# Point mutations in a nanobody designed against a type II acyl carrier protein

The target was a type II acyl carrier protein from Actinomycetes.

Target sequence: MTQAPLDVRAQTARLVVEVVTEILPGVDPQLIGGKRHLKDLGADSVDRVEIIAALLDRTRVDAPMSDFSDLPDIDSLIDFLSGAPR

Starting nanobody, numbered sequentially along the chain: EVQLVESGGGLVQPGGSLRLSCAASGRTSSIQLMGWFRQAPGQEREFVALIYISSGSTDYSDSAKGRFTISRDNAKNTVYLQMNSLKPEDTGVYFCAAFVSDGRFKFYWGQGTQVTVSS

Co-folded model of the target and the binder:
């Protein structure tokens, strides 16, 4: 059993929580995940772009900002970042 | 710290063109992205275009694709937004933004320049 995909996803999830709490400091970190959208946490469109830009910077994922516009929830965001080529 | 100054806004007829400029000053060596956002009356500020400083790669909103071009000059920390085929729905205040990799995750913002597209 390989742990590499699970470790990468777990690391990515922690990074998403870190970035979101830095940009939205009033959000409970336990709410950052699952089937919630960033807008459900109070992120306006500027907050969401800032979050995505910071995550792309931190993960080194080579993807345009527009690839993120149709992601329905935070689980999808984590999956995309953890599975994308670097 | 980074300061951004926009210029080039104005009144233009539908179908016309404008070129916006954004000059960055201060600790500009840490800027990774620069871009343009806009805000129409009664609306949230929305993404228009951005450019990655090191690679020169660009990204555009759906409303900007094919009509707007972001670029940077060779000499300075200045980016441009060439806006062609302007429509009344492009009216708004256009803000320059810069993302800095110094441990912060917030954009630095200019004060905005008004673009009005009206016959």
């Amino acid at each position: 059993m390989t742990q590499a995909p699970l470790d990468v996803r777990a690391q990515t999830a922690r990074l998403v929580v870190e970035v979101v709490t830095e940009i939205l400091p009033g959000v409970d970190p336990q709410l950052i995940g699952g089937k919630r959208h960033l807008k459900d946490l109070g992120a306006d469109s500027v907050d969401r772009v800032e979050i995505i830009a910071a995550l792309l910077d931190r993960t080194r994922v080579d993807a345009p900002m527009s690839d993120f516009s149709d992601l329905p929830d935070i689980d999808s965001l984590i999956d995309f970042l953890s599975g994308a080529p670097r | 710290e980074v300061q951004l100054v926009e210029s080039g806004g104005g009144l233009v007829q539908p179908g016309g063109s404008l070129r916006l400029s954004c000059a960055a000053s201060g600790r500009t060596s840490s800027i990774q992205l620069m871009g343009w956002f806009r805000q129409a009356p009664g609306q949230e500020r929305e993404f228009v275009a951005l450019i990655y400083i090191s690679s020169g790669s660009t990204d555009y909103s759906d409303s900007a694709k094919g009509r707007f071009t972001i670029s940077r000059d060779n000499a300075k920390n200045t980016v441009y937004l060439q806006m062609n085929s302007l429509k009344p729905e492009d009216t708004g205040v256009y803000f320059c933004a810069a993302f800095v990799s110094d441990g912060r995750f917030k954009f630095y913002w200019g004060q905005g320049t008004q673009v009005t597209v009206s016959s």

All structures and binding outcomes were predicted by computation rather than measured.

## 1. Phenylalanine 99 to tryptophan

The mutant with phenylalanine 99 to tryptophan, in the binder's CDR3 loop, was predicted to bind about as well as the starting design. Phe99 had rested against Ala53, Ala54 and Asp57 on a target helix. The larger indole kept the alanines but exchanged Asp57 for Glu50, while the binder's Glu44 gained a contact with target Ser45 and a salt bridge to Arg48. These shifts brought no net benefit, and the mutation was not kept.

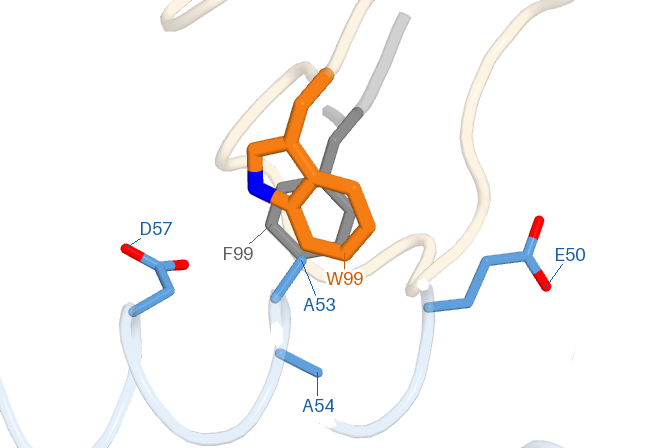
Phenylalanine 99 to tryptophan, with the old side chain in gray, the new one in orange, and target Glu50, Ala53, Ala54 and Asp57 in blue. These views use one predicted model apiece and draw its polar contacts as dashes; the description keeps to bonds found in a majority of the models.

## 2. Glutamine 32 to methionine

Modelling of glutamine 32 to methionine, in CDR1, indicated essentially unaltered binding. Gln32 had formed a hydrogen bond to the target's Asp57, whereas methionine simply lay against that residue. The polar and nonpolar contacts were apparently of similar value, and the parent sequence was retained.

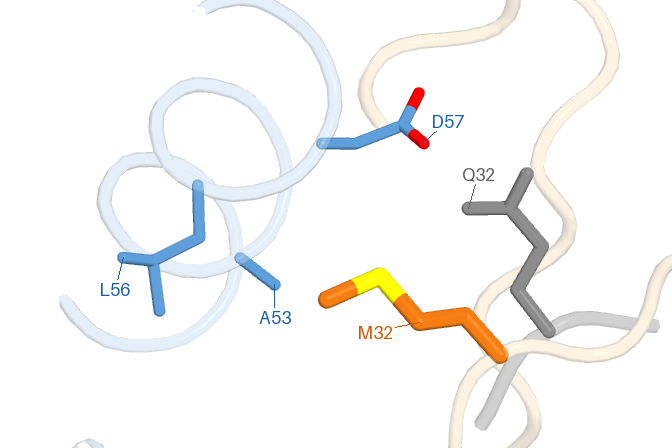
Glutamine 32 to methionine, beside target Ala53, Leu56 and Asp57.

## 3. Phenylalanine 99 to histidine

The predicted effect of phenylalanine 99 to histidine was much stronger binding. Histidine preserved the contacts with target Ala53, Ala54 and Asp57 and added a hydrogen bond to Asp57. Nearby, the binder's Phe105 came into contact with target Glu18.

An imidazole is flat enough to cover small alanine side chains, yet can also donate a hydrogen bond to a carboxylate. This combination probably suited the site better than phenylalanine or tryptophan, neither of which had made that bond. The mutant became the parent sequence.

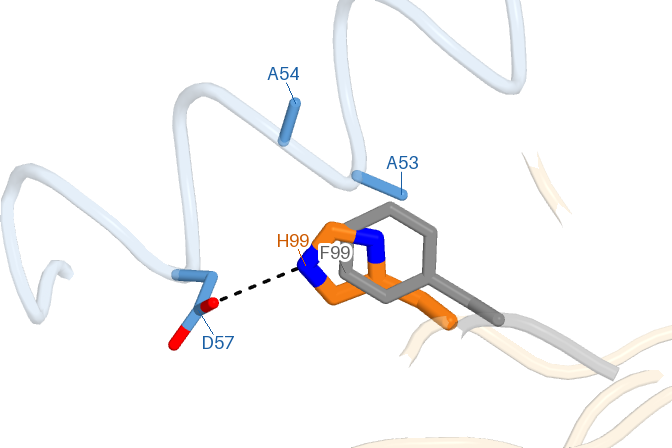
Phenylalanine 99 to histidine, with target Ala53, Ala54 and Asp57.

## 4. Glutamine 32 to phenylalanine

With glutamine 32 to phenylalanine, the modelled complex appeared far more stable than that of the parent sequence. In the His99 background, Gln32 had only grazed the target's Asp57. Phenylalanine settled against both Asp57 and Leu56, so a marginal polar contact gave way to the burial of a hydrophobic side chain. Reaching Leu56, which methionine had not done in the earlier background, plausibly contributed to the gain. Phe32 was carried forward with His99.

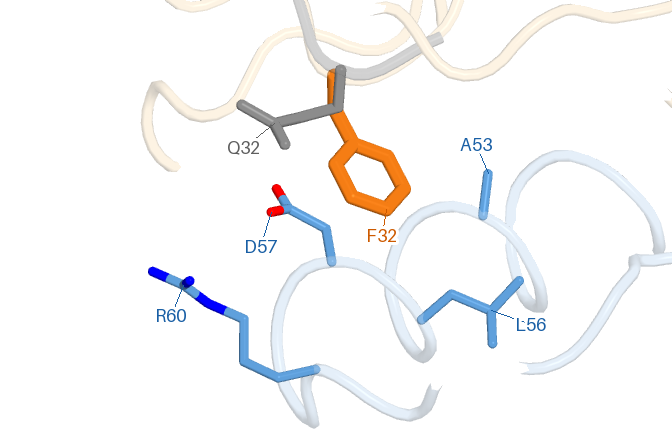
Glutamine 32 to phenylalanine, near target Ala53, Leu56, Asp57 and Arg60.

## 5. Phenylalanine 105 to arginine

Phenylalanine 105 to arginine, in CDR3, was predicted to make the binder inferior to the parent sequence. Phe105 had occupied a site formed by target Glu18, Val19, Glu22 and Ile23 on one side and Ala54 and Arg58 on the other. Arginine retained most of these contacts and formed a salt bridge to Glu18, but brought its positive charge close to Arg58. Repulsion and the loss of the ring probably outweighed the ion pair, and the mutation was discarded.

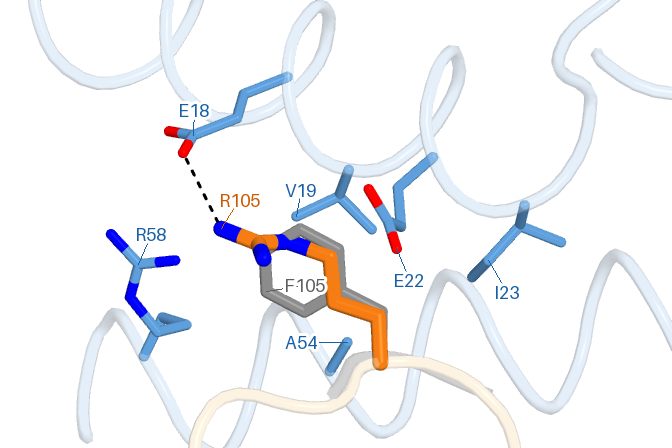
Phenylalanine 105 to arginine, among target Glu18, Val19, Glu22, Ile23, Ala54 and Arg58.

## 6. Aspartate 102 to glycine

The mutant with aspartate 102 to glycine, also in CDR3, was computed to bind better than the parent sequence. Asp102 had made no consistent contact with the target, and glycine only brushed Asp57. However, the binder's Phe105 gained a backbone hydrogen bond to target Glu22.

The benefit was therefore probably indirect. Glycine permits backbone conformations that are unfavorable for other residues and may have let the loop seat more closely. Removing a negative charge near an acidic surface may also have helped. Gly102 joined Phe32 and His99 in the parent sequence.

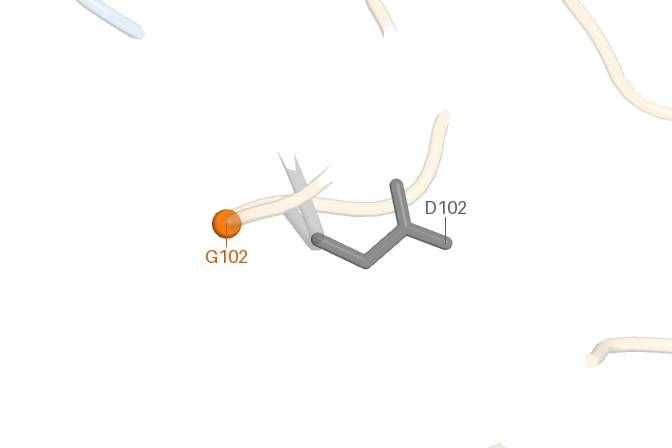
Aspartate 102 to glycine, with no target residue near enough to be drawn.

## 7. Phenylalanine 105 to histidine

For phenylalanine 105 to histidine, the model indicated impaired binding. Histidine kept the backbone hydrogen bond to target Glu22 and added a side-chain bond to the same residue, but no longer reached Glu18 or Arg58. The smaller, more polar ring presumably filled the site less well and was a poorer partner for Val19 and Ile23. The substitution that had been favored at position 99 was thus not adopted here.

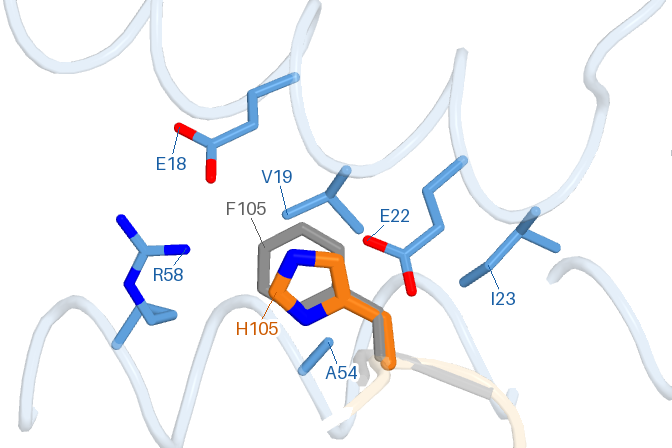
Phenylalanine 105 to histidine, with target Glu18, Val19, Glu22, Ile23, Ala54 and Arg58.

## 8. Phenylalanine 105 to isoleucine

The expected effect of phenylalanine 105 to isoleucine was weaker binding. Isoleucine still touched target Val19, Glu22, Ile23 and Arg58, but lost Glu18, Ala54 and the backbone hydrogen bond to Glu22. The binder's neighboring Lys106 also parted from Ile23. Hydrophobicity alone seemed insufficient, since a short, branched side chain could not span the site as the ring had. Phe105 was retained.

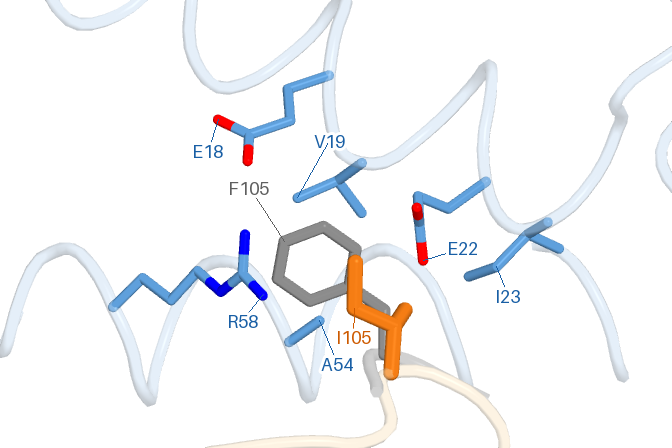
Phenylalanine 105 to isoleucine, amid target Glu18, Val19, Glu22, Ile23, Ala54 and Arg58.

## 9. Phenylalanine 105 to arginine with Gly102 present

When phenylalanine 105 to arginine was introduced into the Gly102 background, the predicted complex appeared far less stable than that of the parent sequence. Arginine now formed salt bridges to both target Glu18 and Glu22 and kept the backbone hydrogen bond, while the binder's Lys106 gained a contact with Glu50. As before, however, the new charge lay near the target's Arg58 and the ring's contact with that residue was lost.

Ion pairs at a protein surface often barely repay the cost of stripping water from their charges, which may be why they did not compensate. The contacts did not explain why the penalty was larger in this background. The mutation was again discarded.

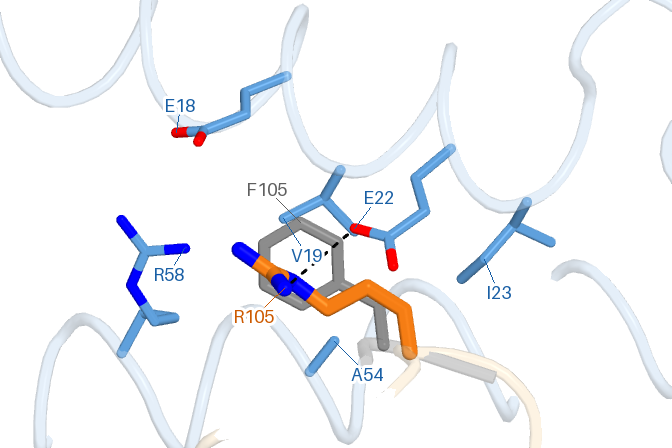
Phenylalanine 105 to arginine, surrounded by target Glu18, Val19, Glu22, Ile23, Ala54 and Arg58.

## 10. Phenylalanine 32 to tryptophan

By prediction, phenylalanine 32 to tryptophan left the binder inferior to the parent sequence. Tryptophan kept target Leu56 and Asp57 and extended to Ala53, and the binder's Gly103 gained a backbone hydrogen bond to Arg58. At the same time, the binder's Leu33 lost target Ala53 and its Tyr52 lost Leu56. The bulkier ring seemed to gain surface by displacing its neighbors, and Phe32 was kept.

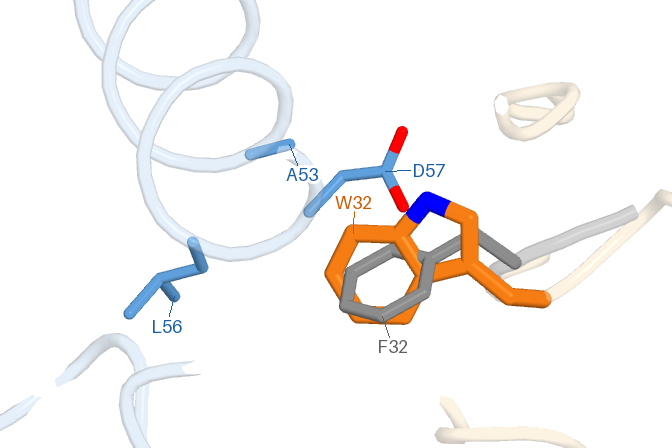
Phenylalanine 32 to tryptophan, against target Ala53, Leu56 and Asp57.

## 11. Phenylalanine 107 to alanine

The mutant with phenylalanine 107 to alanine, in CDR3, was predicted to bind far worse than the parent sequence. Phe107 had covered target Val49, Glu50 and Ala53 and made a backbone hydrogen bond to Glu50. Alanine retained only the interactions with Glu50.

The rest of the interface also shifted. The binder's Phe32 and Tyr52 both lost target Leu56, and His99 lost Ala54. New contacts from Phe32 to Ala53, His99 to Glu50 and the Gly102 backbone to Asp57 did not make up the deficit. This suggested that the ring both covered a hydrophobic patch and helped position the other loops. The mutation was rejected.

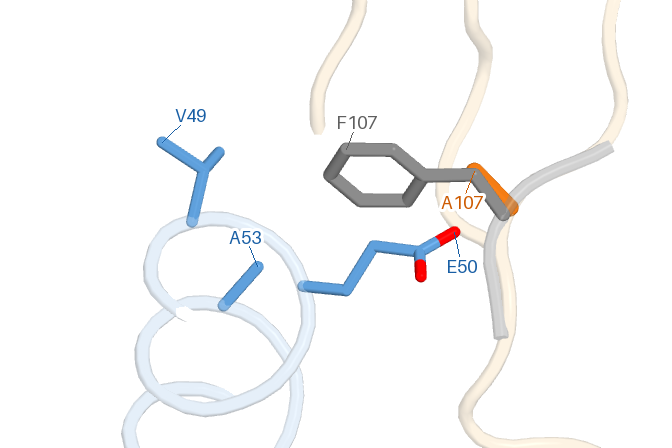
Phenylalanine 107 to alanine, facing target Val49, Glu50 and Ala53.

## 12. Phenylalanine 105 to tyrosine

Modelling of phenylalanine 105 to tyrosine showed little change in binding. Tyrosine reproduced all the contacts of phenylalanine and added hydrogen bonds to target Glu18 and Arg58. Its tolerance supported the inference that this site favored a six-membered aromatic ring. The new bonds may merely have replaced bonds to water, and the parent sequence stood.

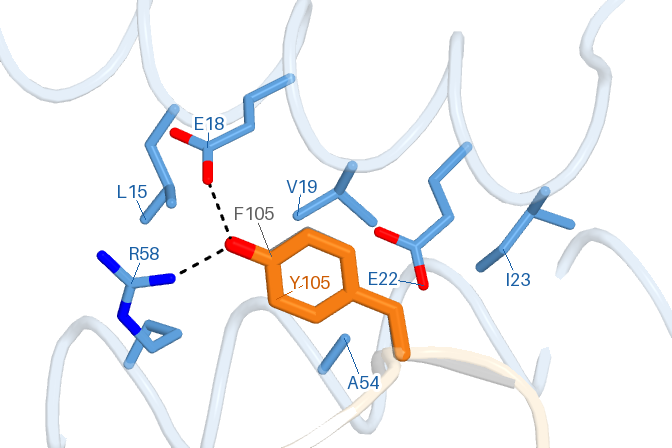
Phenylalanine 105 to tyrosine, with target Leu15, Glu18, Val19, Glu22, Ile23, Ala54 and Arg58.

## 13. Aspartate 59 to asparagine

Aspartate 59 to asparagine, in CDR2, was predicted to make binding neither stronger nor weaker. Asp59 had lain against target Pro64 and Met65 and formed a hydrogen bond to the Met65 backbone. Asparagine kept only the contact with Met65, which suggested that the charge and the hydrogen bond contributed little overall. The mutation was not carried forward.

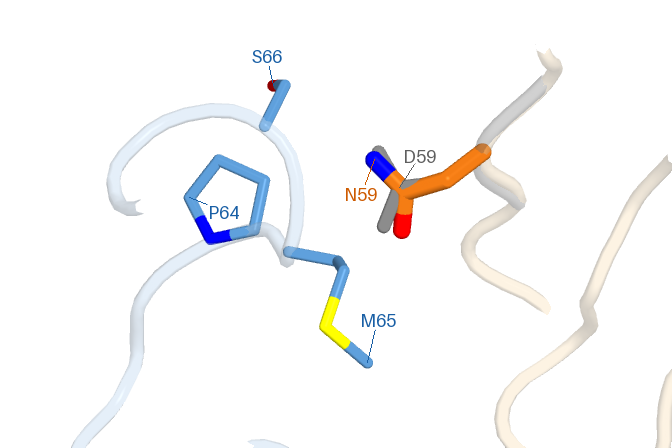
Aspartate 59 to asparagine, beside target Pro64, Met65 and Ser66.

## 14. Phenylalanine 107 to histidine

Carrying phenylalanine 107 to histidine, the computed complex appeared much less stable than that of the parent sequence. Histidine touched target Glu50 and bonded to it through its side chain, but gave up Val49, Ala53 and the backbone hydrogen bond. As with alanine, the binder's Phe32 and Tyr52 lost Leu56 and His99 lost Ala54, although Asp59 gained a contact and a hydrogen bond with target Ser66. A polar ring was apparently a poor cover for this nonpolar patch, and Phe107 remained.

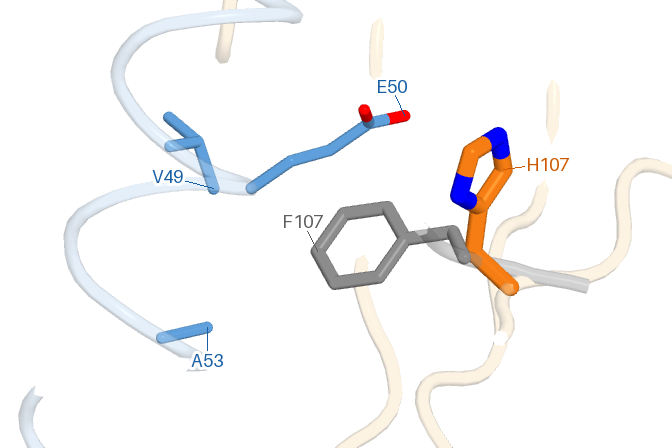
Phenylalanine 107 to histidine, with target Val49, Glu50 and Ala53.

## 15. Phenylalanine 107 to isoleucine

Phenylalanine 107 to isoleucine was expected to make the binder far inferior to the parent sequence. Isoleucine preserved the contacts with target Val49, Glu50 and Ala53, including the backbone hydrogen bond. Elsewhere, however, the binder's Leu33, Phe37 and Tyr52 lost target Ala53, Val46 and Leu56, respectively. The binder's Glu44 gained Ser45 and a salt bridge to Arg48, and Tyr52 bonded to the backbone of target Ala63. The branched side chain may have altered how the nanobody sat on the helix, trading hydrophobic contacts for largely polar ones. It was not adopted.

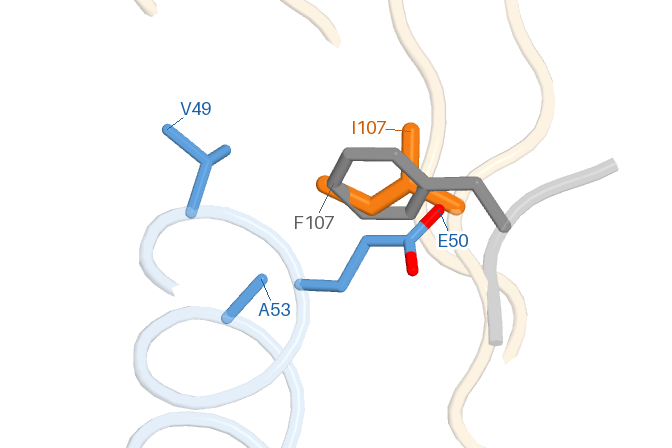
Phenylalanine 107 to isoleucine, against target Val49, Glu50 and Ala53.

## 16. Phenylalanine 107 to tryptophan

The mutant with phenylalanine 107 to tryptophan was predicted to bind much worse than the parent sequence. Tryptophan engaged the same target residues, Val49, Glu50 and Ala53, and kept the backbone hydrogen bond, while the binder's Trp109 gained a hydrogen bond to Glu50. The contacts did not account for the loss, although the indole may have been too large to fit without strain. Phe107 was retained.

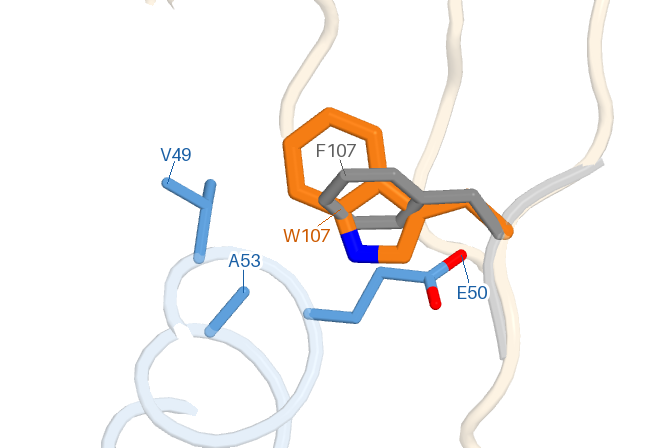
Phenylalanine 107 to tryptophan, next to target Val49, Glu50 and Ala53.

## The final design and the preferences of the target

The best design combined glutamine 32 to phenylalanine, phenylalanine 99 to histidine and aspartate 102 to glycine. It was predicted to bind far better than the starting nanobody, and its interface was modelled with confidence.

Final sequence: EVQLVESGGGLVQPGGSLRLSCAASGRTSSIFLMGWFRQAPGQEREFVALIYISSGSTDYSDSAKGRFTISRDNAKNTVYLQMNSLKPEDTGVYFCAAHVSGGRFKFYWGQGTQVTVSS

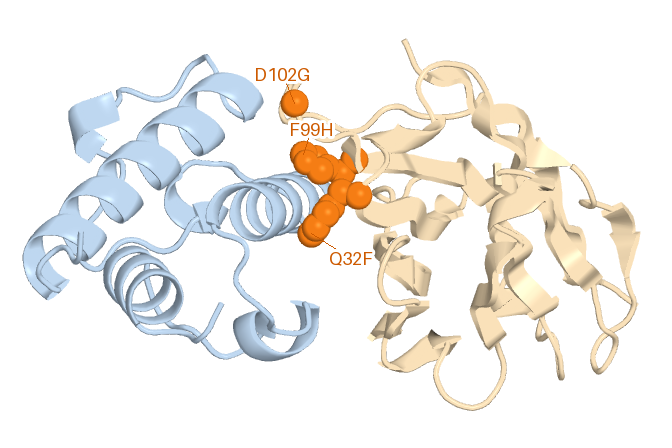
The final complex, with the target in pale blue, the binder in pale orange and the side chains that differ from the start as orange spheres.

The predictions favored a binder that covered the target's helical surface from Val46 to Arg58, and the adjoining Val19 and Ile23, with rings of closely matched size. Position 107 was the most demanding, with only phenylalanine tolerated over Val49 and Ala53 among the residues tried. Position 105 called for phenylalanine or tyrosine, and position 32 for phenylalanine against Leu56. Histidine was preferred at position 99, where it could cover the target's alanines and bond to Asp57, and glycine was preferred to aspartate at position 102.

Around these positions, the binder's Phe37, Arg45 and Trp109 met target Val46, Leu50 met Met65, and Ser101 bonded to Asp57, though none was tested by mutation. Position 59 accepted either aspartate or asparagine.

The predictions argued against tryptophan in place of phenylalanine at 32 or 107, smaller or branched side chains at 105 or 107, and a positive charge at 105 beside the target's Arg58. On this acidic target, they favored added polar bonds only where the existing hydrophobic fit was preserved.